# Fitting a minibinder to V-type ATP synthase subunit F

This site on V-type ATP synthase subunit F poses a mixed chemical problem. Its strands and helices present a broad hydrophobic surface bordered by charged side chains, so a binder has to cover the greasy part without leaving those charges buried and unpaired. Every structure and binding effect described here is inferred by computation, and none has been measured.

Target sequence: MNYFLIGDEDAVLGFAMVGVPGRVAGTAAEAESAFNEAISSGETGIIIITEDAADLIRTRIDRYIFSEHFPLIVEIPGRRGRDPERPALREMVNKAIGINLS

Starting binder, 83 residues: PSREEDLEILKEYLSDFAKLLDKENAEIALKAVNESKTLEELLEKLVEAIEEMEKDVKSEMERLSIDVLAGITAAVARKIRNS

Predicted complex (target, then binder):
Amino acid sequence: MNYFLIGDEDAVLGFAMVGVPGRVAGTAAEAESAFNEAISSGETGIIIITEDAADLIRTRIDRYIFSEHFPLIVEIPGRRGRDPERPALREMVNKAIGINLS
Amino acid sequence: PSREEDLEILKEYLSDFAKLLDKENAEIALKAVNESKTLEELLEKLVEAIEEMEKDVKSEMERLSIDVLAGITAAVARKIRNS
Repeated sequence: MNYFLIGDEDAVLGFAMVGVPGRVAGTAAEAESAFNEAISSGETGIIIITEDAADLIRTRIDRYIFSEHFPLIVEIPGRRGRDPERPALREMVNKAIGINLS
Repeated sequence: PSREEDLEILKEYLSDFAKLLDKENAEIALKAVNESKTLEELLEKLVEAIEEMEKDVKSEMERLSIDVLAGITAAVARKIRNS
């Protein structure tokens, strides 16, 4: 399984230590370019992207997830921490499996 | 895709990602994979495992790895919710 990271300097450094290639993206243009690179290789199975970088290209990611199964787009908190507007993991899983549908 | 197909995809992704976790956390993640018979069970066990891992984070790399594990879980949950 090949990984590609898009995010801030701290995330890129951390994943480089375990052999995961990545690009720093602080602007929409940088994030778009990094996303294109990740999918163009044909070898990436998982794109790991920080939430703030994903927000820079949110329409592209949402459209991609809708139309494509691979690579899997995995969002993680960036240097600004977890986005408080995002539901907690337990809440997301509960909704997906039908718990608390009332 | 069916919930059974989503289960197998998630198990494949988690088993592969566990190779990047430290030994203790890899064992916790793989136990969740191996013990689960339904997608609902797997997602619930992963949430429990991630919550347990977060109680004793020993390094920044461990934190990042747990964040990715949580992100994988969320990504699959999102696809299921939208299907």

Each round edits the best design so far and is compared with it. Edits carry forward only where stated.

## Round 1: Y13E+D16S

In binder helix 1, Y13 lies against target M1, I46, F70 and L72, while D16 touches target M1 and hydrogen-bonds to target Y3. The pair is expected to make little difference.

Binder E13 reaches target G45 and I46 and makes a backbone hydrogen bond with target Y3, which may offset losing the ring. Binder S16 only grazes target M1.

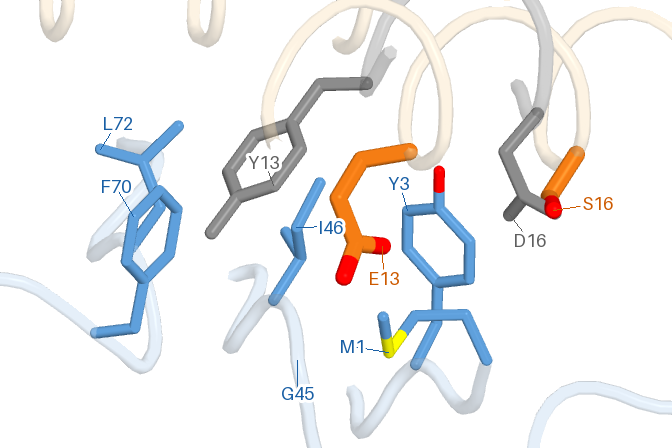
Y13E+D16S, with old side chains in gray, new ones in orange, and target residues including M1, Y3, I46 and F70 in blue. The close-ups each come from a single predicted structure, whose polar contacts are dashed; the text follows the consensus of the predictions, so the two can differ.

## Round 2: A74V

Binder A74, in helix 4, rests against target M92. Valine gives a better predicted binder and is carried forward.

The new side chain makes only light contact with target L89, M92 and A96. It may fill a little spare hydrophobic space, though contacts also shift as far away as binder helix 1.

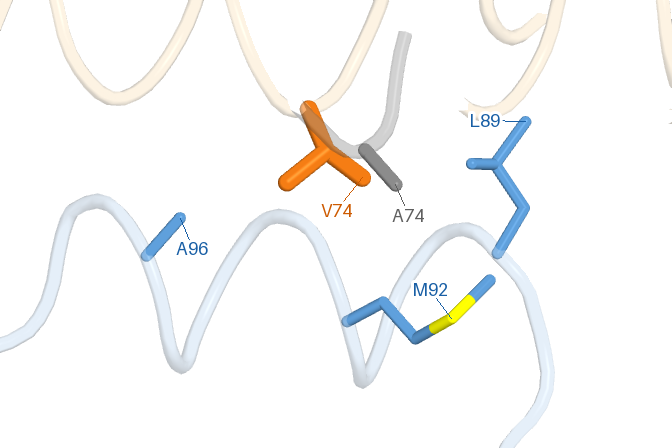
A74V beside target L89, M92 and A96.

## Round 3: Y13E+R81K

Binder Y13 now touches target N2, G45, I46 and F70, and binder R81, in helix 4, meets target I97, I99 and N100. Together these edits are expected to hurt.

Binder E13 hydrogen-bonds to target N2 but loses G45 and F70, while the lysine reaches only target I97. Reduced coverage is a plausible cause, but Y13E is tolerated in round 1, so it cannot simply take the blame.

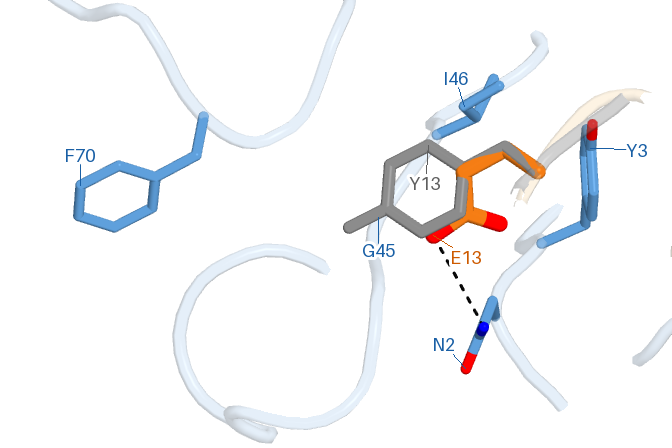
Y13E with target N2, Y3, G45, I46 and F70.

## Round 4: L64R+K79I

Both positions are in binder helix 4. L64 contacts target A11 and F15, while K79 touches target F70 and hydrogen-bonds to the backbone of target E68. The variant is expected to be a stronger binder, and both edits stay.

Binder R64 keeps the leucine's partners and adds a hydrogen bond to the backbone of target D10. Binder I79 settles against target L72. Either the added polar contact or the more hydrophobic side chain at 79 could be responsible.

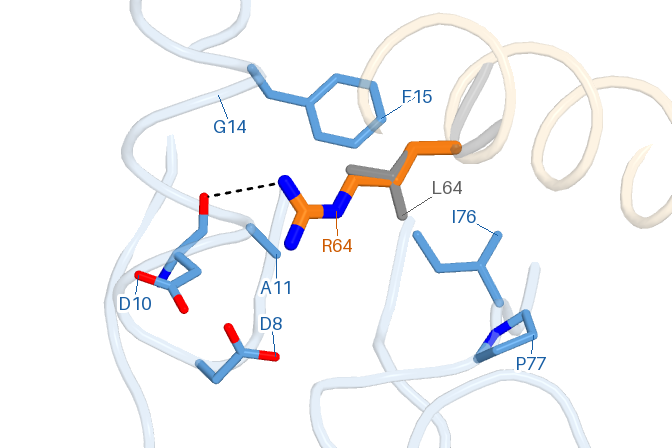
L64R near target D10, A11 and F15.

## Round 5: R81L

Binder R81 leans on target I97. With leucine, predicted binding is about the same.

Binder L81 merely brushes target A96, which suggests that the arginine's contact is dispensable here.

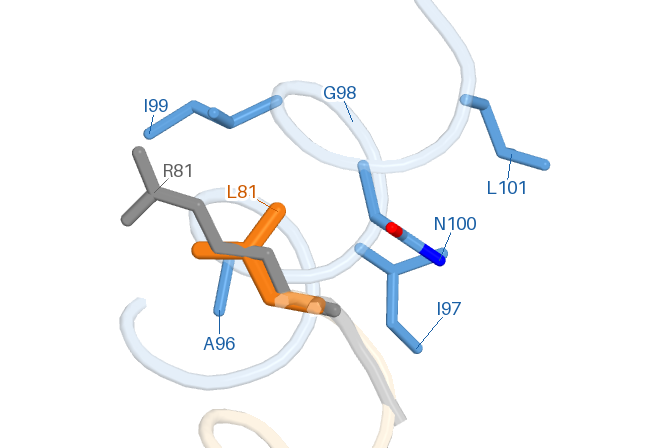
R81L alongside the target stretch from A96 to L101.

## Round 6: R64Y

Binder R64 touches target A11 and F15 and hydrogen-bonds to the backbone of target D10. Tyrosine is expected neither to help nor to hurt.

The ring lies against target A11, F15 and I76, so extra nonpolar contact may compensate for the lost hydrogen bond.

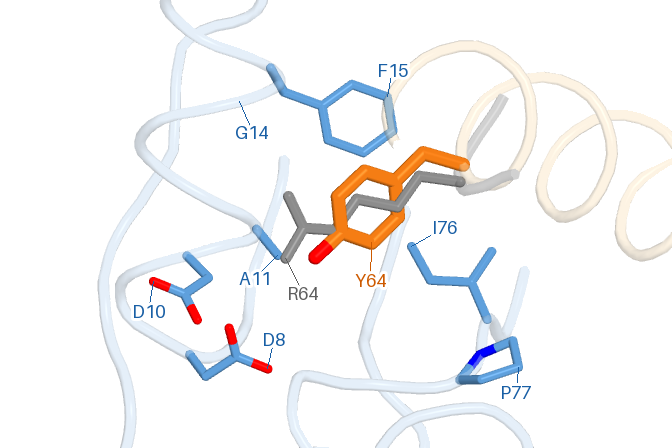
R64Y among target D10, A11, F15 and I76.

## Round 7: I50R+N82D

Binder I50, in helix 3, contacts target L89, and binder N82, at the end of helix 4, contacts target E68. The result is a comparable predicted binder.

Binder R50 still reaches target L89, although it sits near the like charge of target R82. Binder D82 has only glancing contact with target H69. Arginine's hydrocarbon stem probably stands in for the isoleucine.

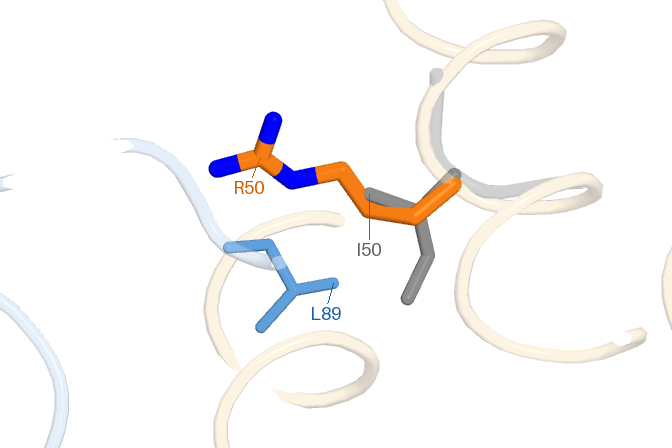
I50R next to target L89.

## Round 8: A70E

Binder A70, in helix 4, only just reaches target L89. Glutamate leaves expected binding essentially unchanged.

Binder E70 rests on target L89 and forms salt bridges with target R82 and R86. Such pairs may only repay the cost of stripping water from the charges, and some hydrophobic contacts are lost elsewhere.

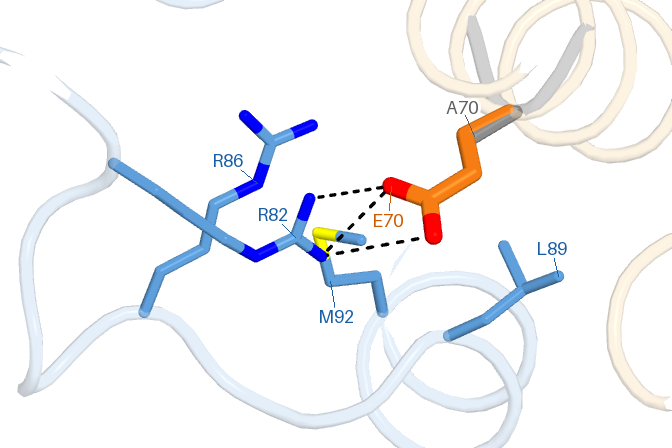
A70E with target R82, R86, L89 and M92.

## Round 9: R64E+R81K

Binder R64 engages target A11, F15 and the D10 backbone, while binder R81 touches target I97. This combination is a poorer predicted binder.

Binder E64 keeps target F15 and gains a salt bridge with target R79, but loses D10 and A11. An acid may be unwelcome near target D10. The lysine retains target I97, yet R81K also features in round 3, so it remains a suspect.

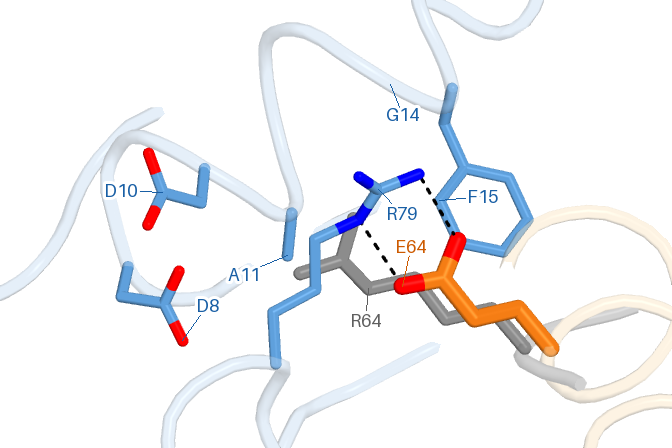
R64E with target D8, D10, F15 and R79.

## Round 10: S65L+A70M

In binder helix 4, S65 has no consistent target partner and A70 skims target L89. These edits are expected to help, and both join the best design so far.

Binder M70 lies against target L89, and binder L65 lightly touches target F15. Nearby, binder M61 gains target V18 and binder R64 forms a salt bridge with target D10. Greater hydrophobic coverage is a likely reason, though neither edit is tested alone.

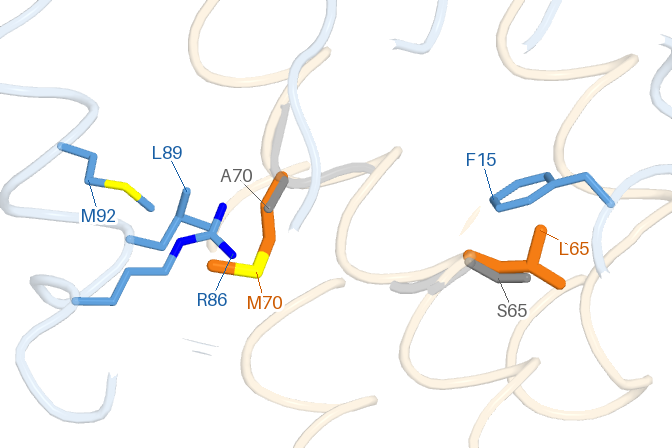
S65L+A70M with target F15, R86, L89 and M92.

## Round 11: L10E+R64P

Binder L10, in helix 1, contacts target F70, while binder R64 pairs with target D10 and touches F15. The variant is expected to be a far weaker binder.

Binder E10 scarcely reaches target L72, and binder P64 keeps only target F15. Proline lacks a backbone amide hydrogen and probably disturbs helix 4, while glutamate brings charge to a hydrophobic contact. Their shares of the damage cannot be separated.

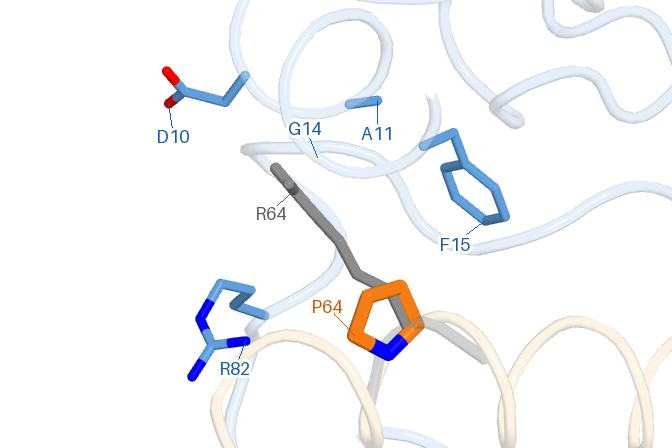
R64P near target D10, A11 and F15.

## Round 12: I79Y

Binder I79 now rests against H69 in a target loop. Predicted binding holds level with tyrosine.

The ring keeps that same partner, suggesting room for a larger side chain but little reward for it.

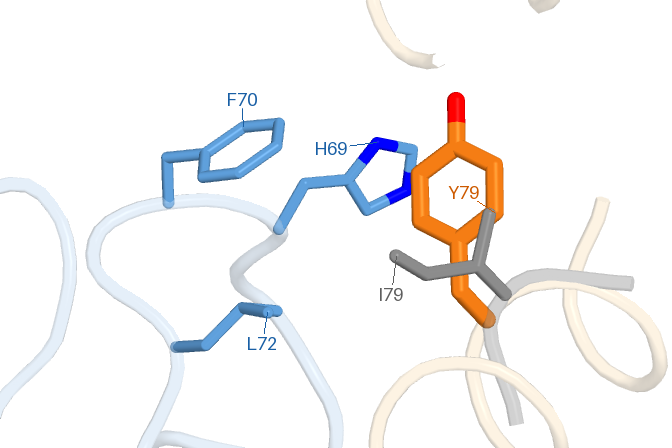
I79Y beside target H69, F70 and L72.

## Round 13: I9V+E51N

Binder I9, in helix 1, touches target F70, and binder E51, in helix 3, forms a salt bridge with target R90. No real change in binding is expected.

Valine still reaches target F70, whereas asparagine has no lasting contact. The salt bridge therefore seems to contribute little.

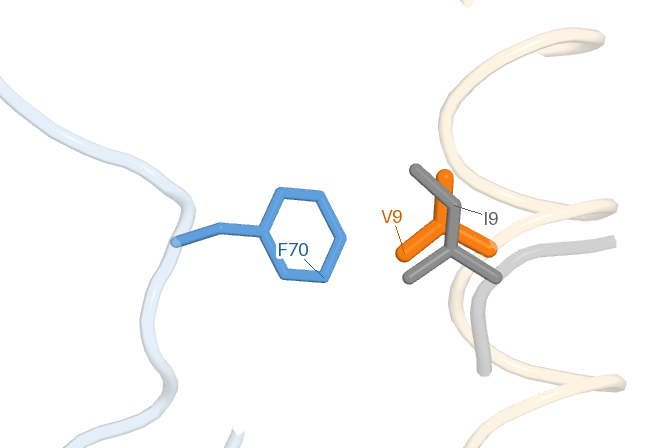
I9V next to target F70.

## Round 14: M61Q+R63F

In binder helix 4, M61 covers target G14, F15 and V18, and R63 lies against the similarly charged target R82. The edits yield a poorer predicted binder.

Binder Q61 trades that coverage for a hydrogen bond to the backbone of target G14. Binder F63 stays against target R82. Any relief of charge repulsion apparently fails to cover the loss of methionine.

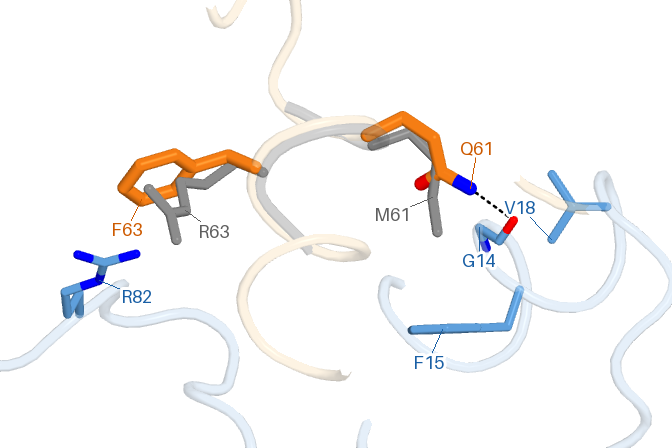
M61Q+R63F with target G14, F15, V18 and R82.

## Round 15: M61Q

Here binder M61, on target G14, F15 and V18, is changed alone. The edit is expected to hurt.

Glutamine makes only faint contact with target G14 and V18. It is similar in length to methionine, so its polar amide is the likely mismatch with this hydrophobic patch. This edit could also account for round 14.

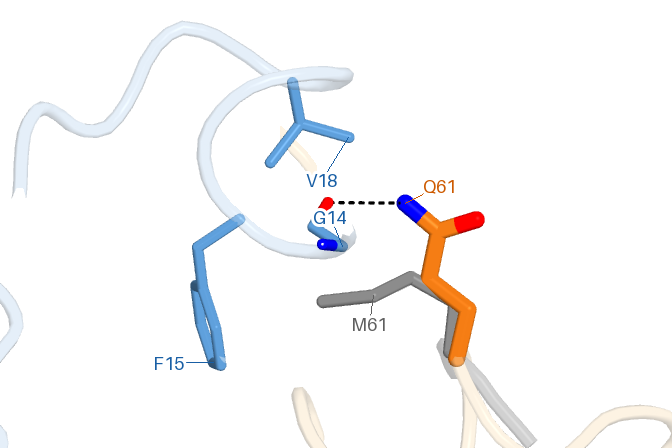
M61Q facing target G14, F15 and V18.

## Round 16: R64N

Binder R64 touches target F15 and forms a salt bridge with target D10. Asparagine is expected to serve about equally well.

Binder N64 keeps target F15 without the salt bridge. Together with round 6, this suggests that positive charge is optional here, and it cautions against crediting round 4 to arginine alone.

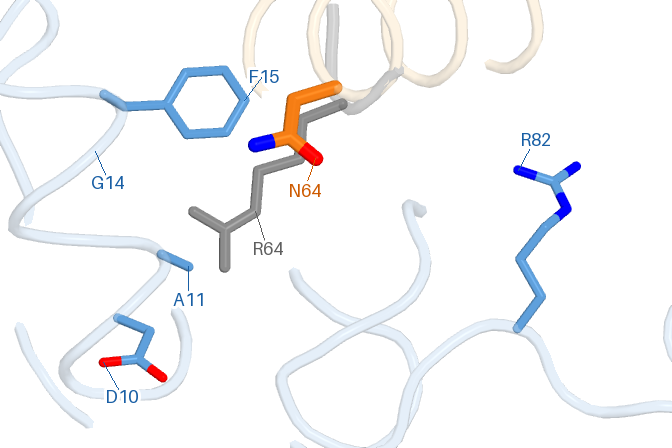
R64N near target D10, A11 and F15.

## What this target wants from a binder

The best design of the series comes from round 10 and carries L64R+S65L+A70M+A74V+K79I. It is a far better predicted binder than the start, with a confidently modelled interface.

Final sequence: PSREEDLEILKEYLSDFAKLLDKENAEIALKAVNESKTLEELLEKLVEAIEEMEKDVKSEMERRLIDVLMGITVAVARIIRNS

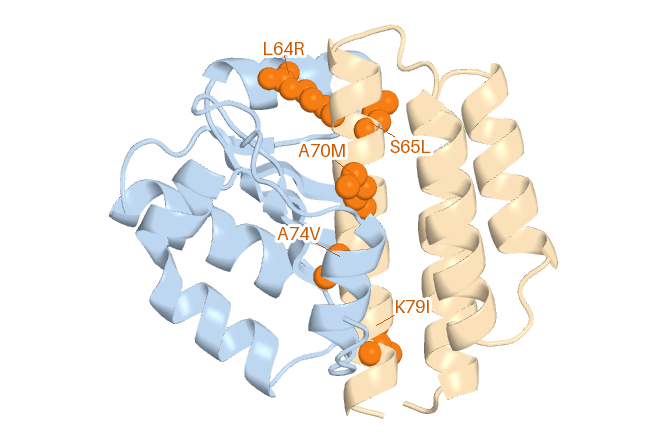
The final complex, with the target in pale blue, the binder in pale orange, and side chains that differ from the start as orange spheres.

The predictions favor a largely hydrophobic face along binder helix 4. The clearest evidence is for methionine at 61, against target G14, F15 and V18, and valine at 74, near target M92. Binder L65 and M70 are supported only as a pair. Binder position 79 accepts isoleucine or tyrosine, and 64 accepts arginine, tyrosine or asparagine.

Binder V68 and I72 cover target I48 and I46, though neither is varied. On the flanks, binder I9, L10 and Y13 gather around target F70, while binder L43, V47 and I50 meet the target helix bearing L89 and V93.

The predictions disfavor glutamine at binder position 61. On evidence from paired edits, they also argue for avoiding proline or glutamate at 64, glutamate at 10, and Y13E combined with R81K. Adding or removing salt bridges brings little predicted change by itself, so hydrophobic fit on an intact helix deserves attention first.